# An antibody Fv on the active-site face of a bacterial glutaredoxin

The binder covers the face of glutaredoxin that holds its active-site cysteine motif, the site where this family carries out thiol–disulfide exchange. An exposed tryptophan and the start of a helix make a greasy patch there. Around it lie loops with open backbone, a cluster of acidic residues and two arginines.

Target, glutaredoxin: MPPVVIYTTAWCPYCIRAKQLLQRKGVDFQEIACDGKPELRAELARKAGSTTVPQIWIGETHVGGCDDLHALERAGKLDALLSA

Starting design, an antibody Fv (VH and VL): VH: EVQLQQSGAELVRPGASVKLSCTASGFSIKLYVMHWVKQRPEQGLEWIGRILPLNGLTEYDPSFQGKATITADTSSNTAYLELSSLTSEDTAVYYCTRYDHYDDTVDIYWGQGTSVTVSS VL: DIQMTQSPASLSASVGETVTITCRASGNIGNDLAWYQQKQGKSPQLLVYNANKLDDGVPSRFSGSGSGTQYSLKINSLQPEDFGSYYCQHYDEDGRLTFGGGTKLEVK

This is the structural model for those sequences.
């Protein structure tokens, strides 16, 4: 299973929804909390092209945010990405 | 269409409690942070606090700790503000608001306000 | 915590005049600032966000400017419907809302 990383903040409802989907898949993801850490937000701008959260990586693949993660699930593509 | 419909005006006695409601339509409140704001006559806007209904997380401005209790019922799509031990300082209009900030955009929706009058 | 100091507290002006309302933050807020108009008996309505971006449907006679700790709302050529109260508001990185004290704009 490739490493899964999610960038979050505490007051982000979409972050909670994204984690819930990953938890339903049995994923042991790493959460990087961005609260009060502007350097991490700047890092997101460079790596993801957006300062918004959540931002999700599966291995080296940048999935995007909550909507992108759920779109992969609806398309039946999330399980394959998690198994790579 | 996003709307926040607040409960009607309240006339209450000192020492009582009141519970105000804010019912959302056009979106589910569990996907958003809901805020409450106070405006006393001839005074500005004061942030009371917020709730994330999805997990029940709340936060209050220190001046409202012990005065205000914010709750939500996701099944009725309604946020609540309860004010306890009412005094004349609690006479105000109370607003609920959904405040969202994404990238370069801001989406803000305000309820119409609920007037609370505390009189003896 | 960031404090917002808004001035003036009240302002009298005539239709056709240009007015400016200012808001000073106690620290750098990175343009995370909004301006609202509030008519008597109504809820606040967004005019400007991110310091200088005009909300959809807001007349172009409104403009926001500033950076760092100093911000302004300018209203060119006042119209009768522009009288009311104005508030600046900072939104911090945690999503807390901080309001300026307000400016009451009255017809002279």
């Amino acid at each position: 299973m490739p490493p899964v990383v999610i960038y979050t903040t505490a007051w982000c409802p979409y972050c909670i929804r994204a984690k819930q989907l990953l938890q339903r898949k049995g994923v042991d993801f790493q959460e990087i909390a961005c609260d009060g850490k502007p350097e991490l937000r700047a890092e997101l701008a460079r790596k993801a092209g957006s300062t918004t959260v959540p931002q999700i990586w599966i291995g080296e693949t940048h999935v995007g945010g909550c909507d992108d993660l759920h779109a992969l699930e609806r398309a039946g593509k999330l399980d394959a990405l998690l198994s790579a | 269409e996003v709307q926040l419909q607040q409960s009607g005006a309240e006339l209450v006695r000192p020492g009582a409690s009141v519970k105000l409601s804010c019912t959302a339509s056009g979106f589910s409140i569990k996907l958003y942070v809901m805020h409450w704001v106070k405006q006393r006559p001839e005074q500005g806007l004061e942030w009371i606090g917020r709730i994330l209904p999805l997990n029940g997380l709340t936060e209050y401005d220190p001046s409202f700790q012990g005065k205000a209790t914010i709750t939500a019922d996701t099944s009725s799509n309604t946020a609540y503000l309860e004010l306890s031990s009412l005094t004349s300082e609690d006479t105000a209009v109370y607003y609920c608001t959904r405040y969202d900030h994404y990238d370069d955009t801001v989406d803000i929706y305000w309820g119409q306000g609920t007037s609370v009058t505390v009189s003896s | 915590d960031i404090q917002m100091t808004q001035s003036p507290a009240s302002l009298s002006a005539s239709v056709g005049e240009t007015v400016t309302i200012t808001c000073r933050a106690s620290g750098n807020i990175g343009n995370d600032l909004a301006w609202y108009q509030q008519k008597q008996g109504k809820s606040p309505q967004l005019l400007v966000y991110n310091a200088n971006k005009l909300d959809d449907g807001v007349p172009s006679r409104f403009s926001g400017s500033g950076s760092g700790t100093q911000y302004s709302l300018k209203i060119n050529s006042l119209q009768p419907e522009d009288f009311g109260s104005y508030y600046c508001q900072h939104y911090d990185e945690d999503g807390r809302l901080t309001f300026g004290g307000g400016t009451k704009l009255e017809v002279k």

Residues are numbered sequentially along each chain. The structures are computed, and so are the outcomes, which are judged from those predicted structures; nothing here has been measured.

In the starting design, CDR H2 does most of the work. VH L52 spans target W11, P13 and I16, while VH L54 and N55 rest against I16. VH R50, L57 and E59 contact W11, joined by V33 from CDR H1. The neighbouring H1 residue, L31, lies against target R17.

## 1. VH L52F/N55A

With these two CDR H2 mutations the modelled interface improves, and the design becomes the current lead. L52 already touches W11, P13 and I16; F52 keeps all three and adds C12. N55 gives up its contact with I16, since A55 has no steady partner. A larger aromatic side chain probably suits this greasy patch, though the two mutations are not separated here. Elsewhere, the backbones of VH L31 and VL E93 gain hydrogen bonds to target R17 and R41.

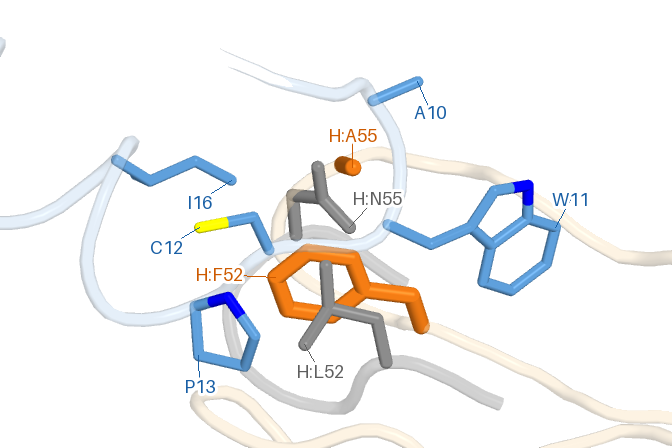
Close-up of VH L52F/N55A with target A10, W11, C12, P13 and I16; old side chains are gray, new ones orange and target residues blue. Only one of the repeated predictions is pictured each time, with dashes for its possible hydrogen bonds; the text follows the consensus of the predictions, so the two can differ.

## 2. VH L54W/E59D

The modelled interface deteriorates sharply with this CDR H2 pair, and the current lead stays in place. Before the change, L54 sits against target I16 and E59 against W11. Afterwards the model gives no reliable placement for the complex, so the new contacts cannot be read. Tryptophan is much bulkier than leucine and may not fit beside I16, but the shortened acid at 59 could share the blame.

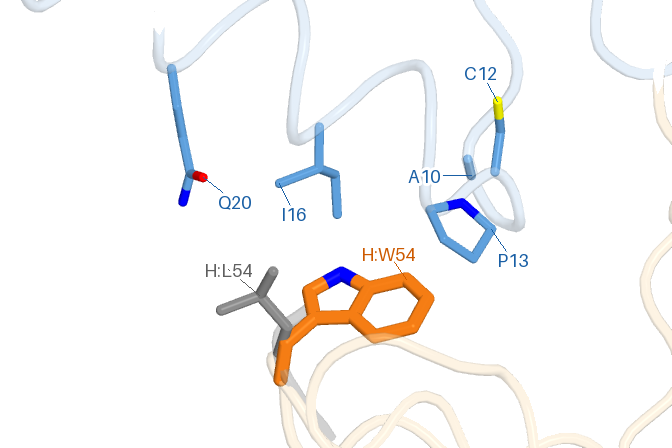
Close-up of VH L54W laid onto the earlier design's pose, with target A10, C12, P13, I16 and Q20.

## 3. VH F52L/L54I

The modelled interface deteriorates when these H2 mutations are made together, so the lead is unchanged. L52 still reaches target W11 and P13 but loses the C12 and I16 contacts that F52 makes. I54 stays against I16, as L54 does. The backbone hydrogen bond from VH L31 to target R17 also disappears. The smaller side chain at 52 probably fills the patch less well, although this pair alone cannot show which mutation matters.

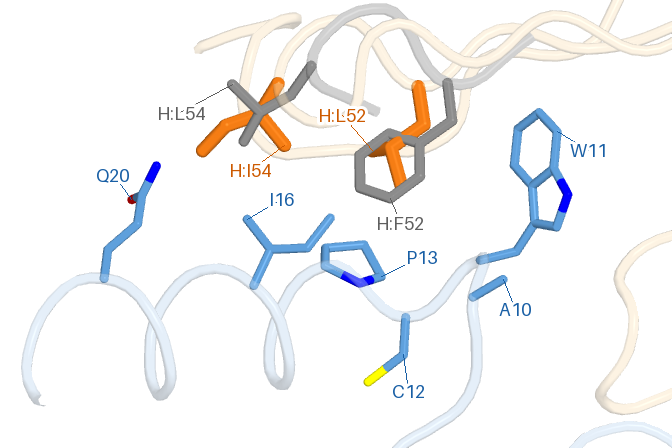
Close-up of VH F52L/L54I with target A10, W11, C12, P13, I16 and Q20.

## 4. VH L54I

Made alone, this H2 mutation improves the modelled interface and is carried forward. Isoleucine has the same size and greasiness as leucine but a different shape, and it keeps the contact with target I16. The L31 backbone hydrogen bond to R17 is lost here too, so the contacts do not explain the gain. The result does clarify the previous design: its decline more likely comes from returning F52 to leucine.

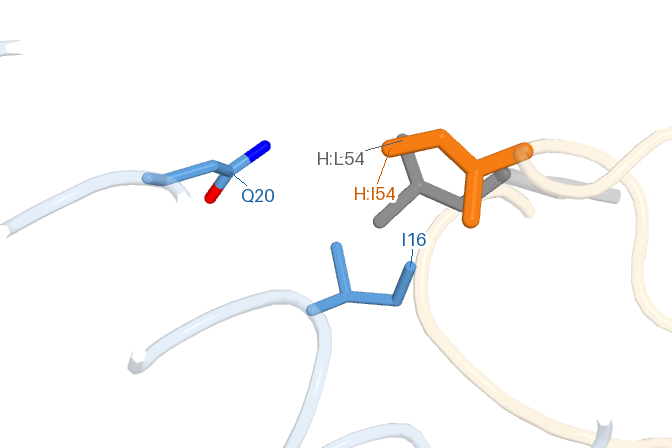
Close-up of VH L54I with target I16 and Q20.

## 5. VH Y102H/VL Y91D

The modelled interface holds level with this pair, one mutation in CDR H3 and one in CDR L3, and the lead does not change. VH Y102 packs against target Y14; H102 does the same and adds a hydrogen bond to it. VL position 91 has no steady target contact with either residue. Histidine can pair an aromatic ring with polar groups, which may be why it substitutes smoothly for tyrosine.

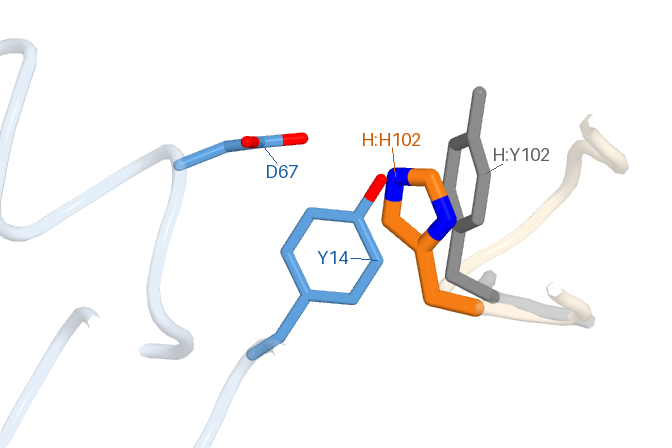
Close-up of VH Y102H with target Y14 and D67.

## 6. VH I54R/L57V

This H2 pair makes the modelled interface deteriorate, and the lead is kept. I54 had been against target I16, and L57 against A10 and W11. In the new model the binder sits differently: R54 contacts and hydrogen-bonds H62, while V57 lies against A71 and A75. Putting a charge where a greasy side chain had been may favor the shift, but with two mutations and a new pose, neither can be singled out.

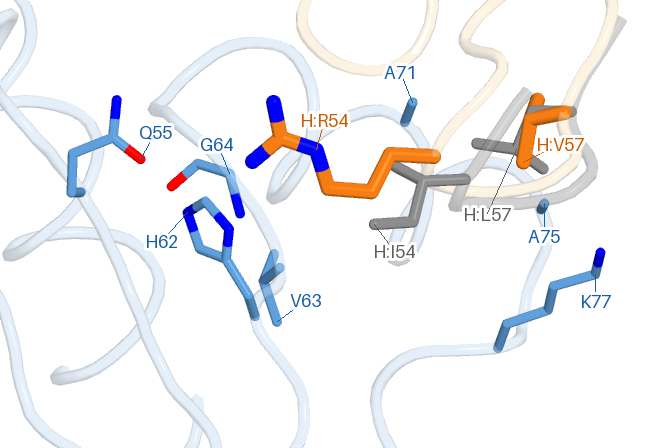
Close-up of VH I54R/L57V with the old binder laid onto the new pose, showing target Q55, H62, V63, G64, A71, A75 and K77.

## 7. VH V33N

The modelled interface deteriorates with this single mutation in CDR H1, which is not carried forward. V33 packs against target W11 and P13. N33 replaces that packing with a hydrogen bond to the backbone of W11. The likely reason is that a polar side chain is a poor exchange for a greasy one here, even when it finds a hydrogen-bond partner.

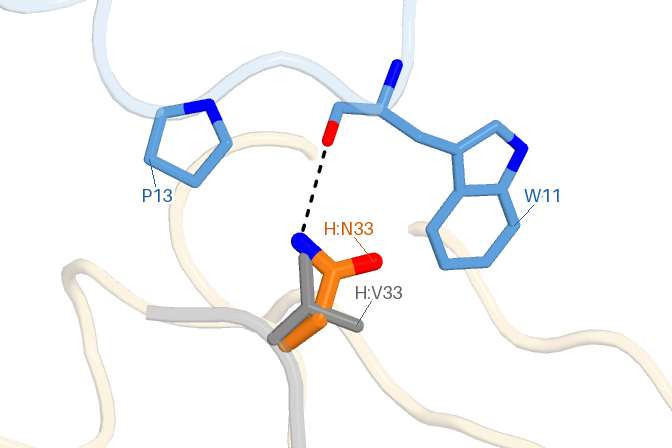
Close-up of VH V33N with target W11 and P13.

## 8. VH L57F

A large deterioration in the modelled interface follows this H2 mutation, and the lead stands. L57 contacts target A10 and W11, and F57 contacts exactly the same two residues. The contact pattern therefore does not account for the loss. The bulkier ring may be a strained fit in a space that leucine fills comfortably.

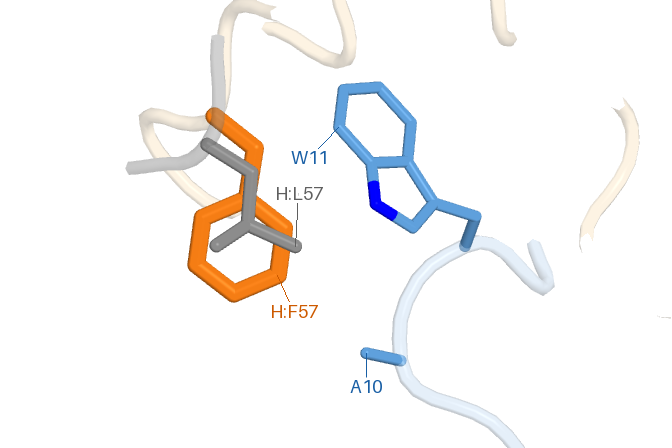
Close-up of VH L57F with target A10 and W11.

## 9. VH Y102H/VL E93I

The modelled interface improves with this H3 and L3 pair, which becomes the current lead. H102 again packs against and hydrogen-bonds target Y14. In VL, E93 gives up its backbone hydrogen bond to R41, and I93 packs on C34 and V53 instead. The greasy side chain probably suits that spot. Y102H made no clear difference when paired with VL Y91D, so E93I is the likelier source of the gain, without being isolated. VH D103 also gains hydrogen bonds to the backbone of target C66 and D67.

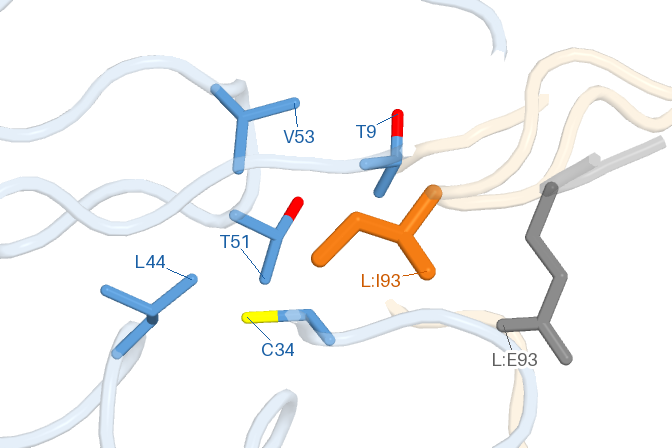
Close-up of VL E93I with target T9, C34, L44, T51 and V53.

## 10. VH L31D/T105K

These mutations, in CDR H1 and H3, improve the modelled interface and are carried forward. Position 31 does little in either form: L31 only grazes target P13 and R17, and D31 only P13. T105 has no steady partner, whereas K105 forms a salt bridge with D67. That pairing of opposite charges is the plainest candidate for the gain, though L31D is not tested apart from it. Nearby, VH Y32 now packs on Y14, and the D104 backbone hydrogen-bonds T52.

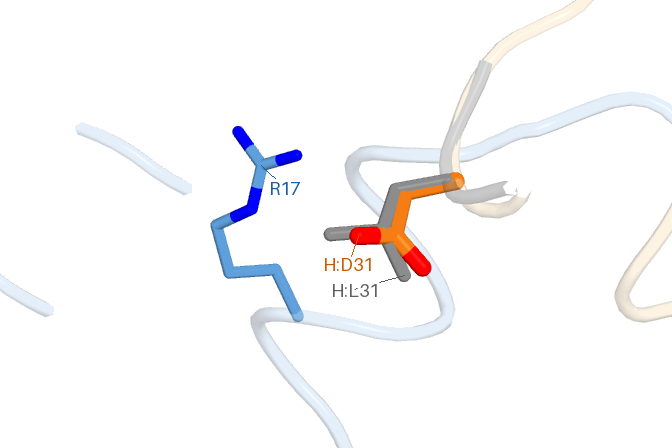
Close-up of VH L31D with target R17.

## 11. VH D103E/D104G

The modelled interface deteriorates with this H3 pair, leaving the lead as it was. D103 packs against target G65, C66 and D67, hydrogen-bonds the backbone of C66 and D67, and has a backbone hydrogen bond to T52. E103 keeps the hydrogen bonds to C66 and D67 but packs only on D67. D104 hydrogen-bonds S50, and its backbone does the same to T52; G104 has no steady contact. Glycine has no side chain to offer S50, which may explain part of the loss.

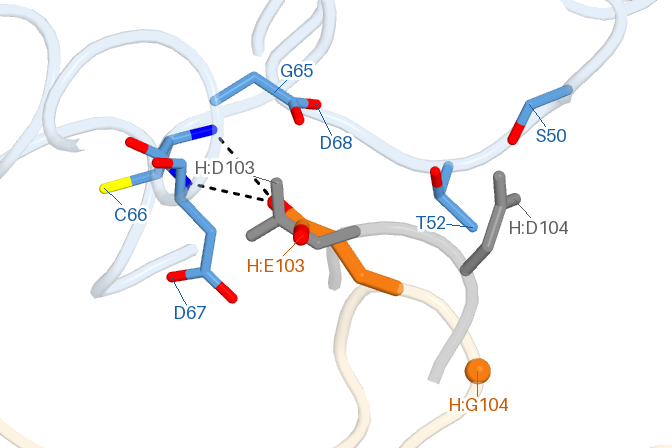
Close-up of VH D103E/D104G with target S50, T52, G65, C66, D67 and D68.

## 12. VH T58I

This H2 mutation leaves the modelled interface about where it was, and it is not adopted. T58 grazes target W11, and I58 does no more. A side chain at the margin of the contact probably has little influence whether it is polar or greasy. VL D94 picks up a contact with D35, with no clear benefit.

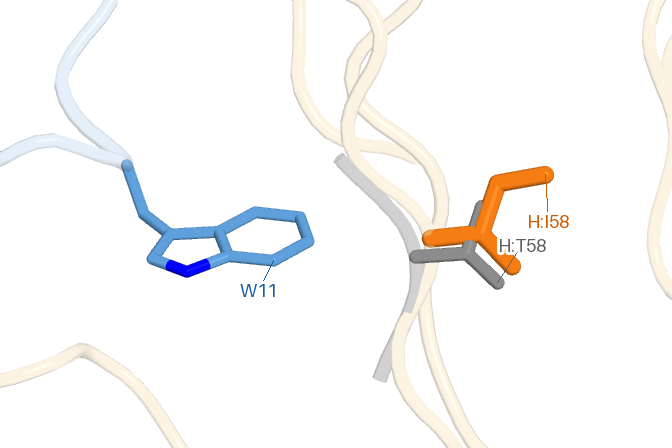
Close-up of VH T58I with target W11.

## 13. VH K105L/VL D94L

Together, these H3 and L3 mutations cause a large deterioration in the modelled interface, so the lead remains. K105 loses its salt bridge to target D67, and L105 finds no steady partner. VL D94 hydrogen-bonds the backbone of G36 despite lying near the like-charged D35; L94 only grazes W11, D35 and R41. Both leucines give up polar interactions, a probable cause, but the share of each is unknown.

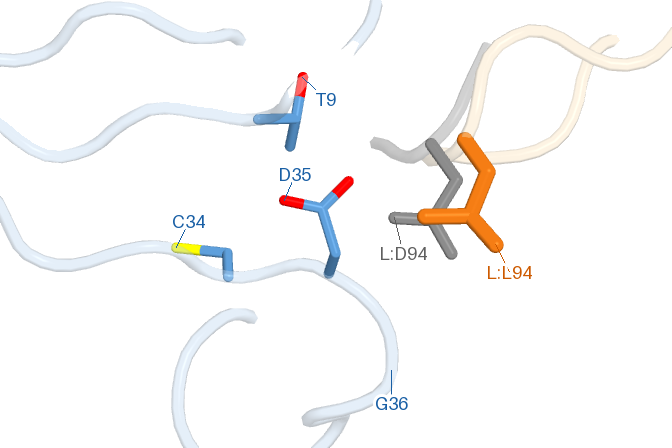
Close-up of VL D94L with target T9, C34, D35 and G36.

## 14. VH D103E/D107E

The modelled interface deteriorates with this second H3 pair containing D103E, and the lead is retained. This time E103 loses the hydrogen bonds to target C66, D67 and T52 and keeps only D67 as a packing partner, still close to the like charges of D67 and D68. D107 merely grazes Y14, and E107 has no steady contact. The charge at 103 is unchanged, so the extra length of glutamate may be what fits badly.

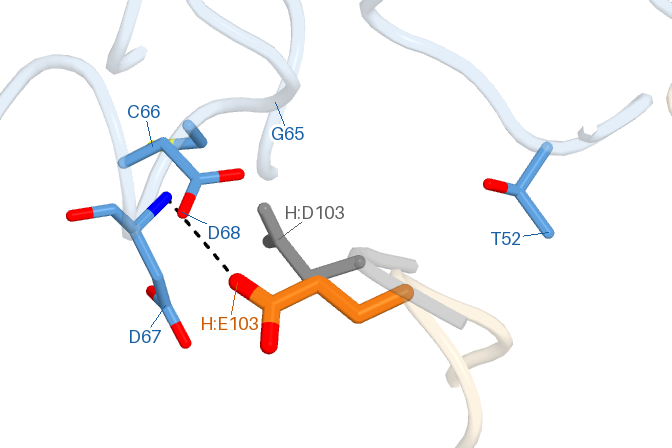
Close-up of VH D103E with target T52, G65, C66, D67 and D68.

## 15. VH A55F/E59W

The modelled interface deteriorates greatly with these H2 mutations, and they are not kept. A55 only grazes target A10, while F55 packs on I16. E59 and W59 both contact W11. Meanwhile VH L57 loses A10, and D104 loses its hydrogen bond to S50. Two large aromatic side chains may crowd the loop, so that one new contact does not make up for the disruption.

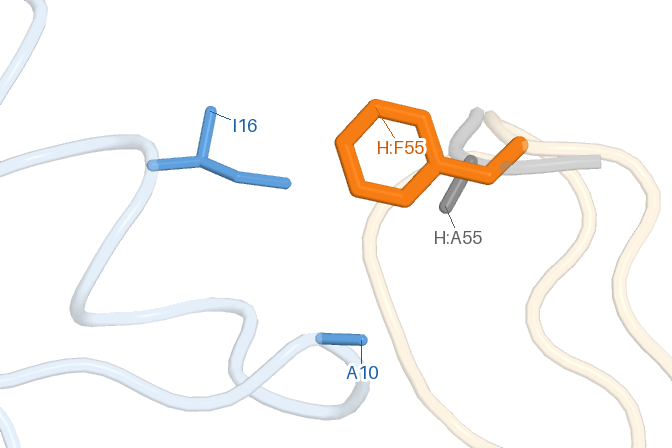
Close-up of VH A55F with target A10 and I16.

## The leading design

The overall best is the design from trial 10, with VH L31D, L52F, L54I, N55A, Y102H and T105K and VL E93I. Its modelled interface is far better than that of the starting design.

Final design, VH and VL: VH: EVQLQQSGAELVRPGASVKLSCTASGFSIKDYVMHWVKQRPEQGLEWIGRIFPIAGLTEYDPSFQGKATITADTSSNTAYLELSSLTSEDTAVYYCTRYDHHDDKVDIYWGQGTSVTVSS VL: DIQMTQSPASLSASVGETVTITCRASGNIGNDLAWYQQKQGKSPQLLVYNANKLDDGVPSRFSGSGSGTQYSLKINSLQPEDFGSYYCQHYDIDGRLTFGGGTKLEVK

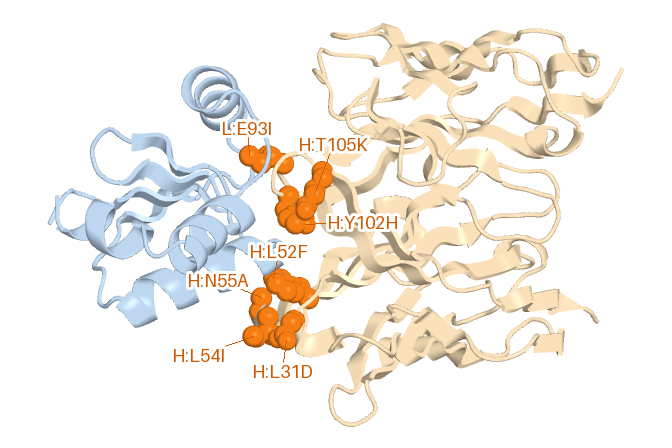
The whole final complex, with the target pale blue, the binder pale orange and the side chains that differ from the start as orange spheres.

## What this target wants from a binder

Around target W11, P13 and I16, the predictions favor greasy side chains of the right size. VH 52 favors phenylalanine over leucine, 33 favors valine over asparagine, and 57 favors leucine, with phenylalanine clearly worse. At 54, isoleucine does best; tryptophan and arginine appear only in weaker pairs. Alanine at 55 and glutamate at 59 are the safer choices, though the evidence comes from paired mutations.

Near the acidic cluster, the predictions favor a lysine at VH 105 to meet D67. They also favor keeping aspartate at 103, where it can reach the backbone of C66 and D67, and at 104, where it can reach S50. At VH 102, histidine serves at least as well as tyrosine beside Y14.

In VL, isoleucine at 93 looks favorable near V53, and D94 is best left to hydrogen-bond G36. VL D32, never varied, forms a salt bridge with R41 in the final model.

What to avoid is extra bulk in CDR H2 beyond position 52, polar replacements in the greasy core, and the loss of H3's polar contacts. An added contact is no guarantee of a better predicted interface.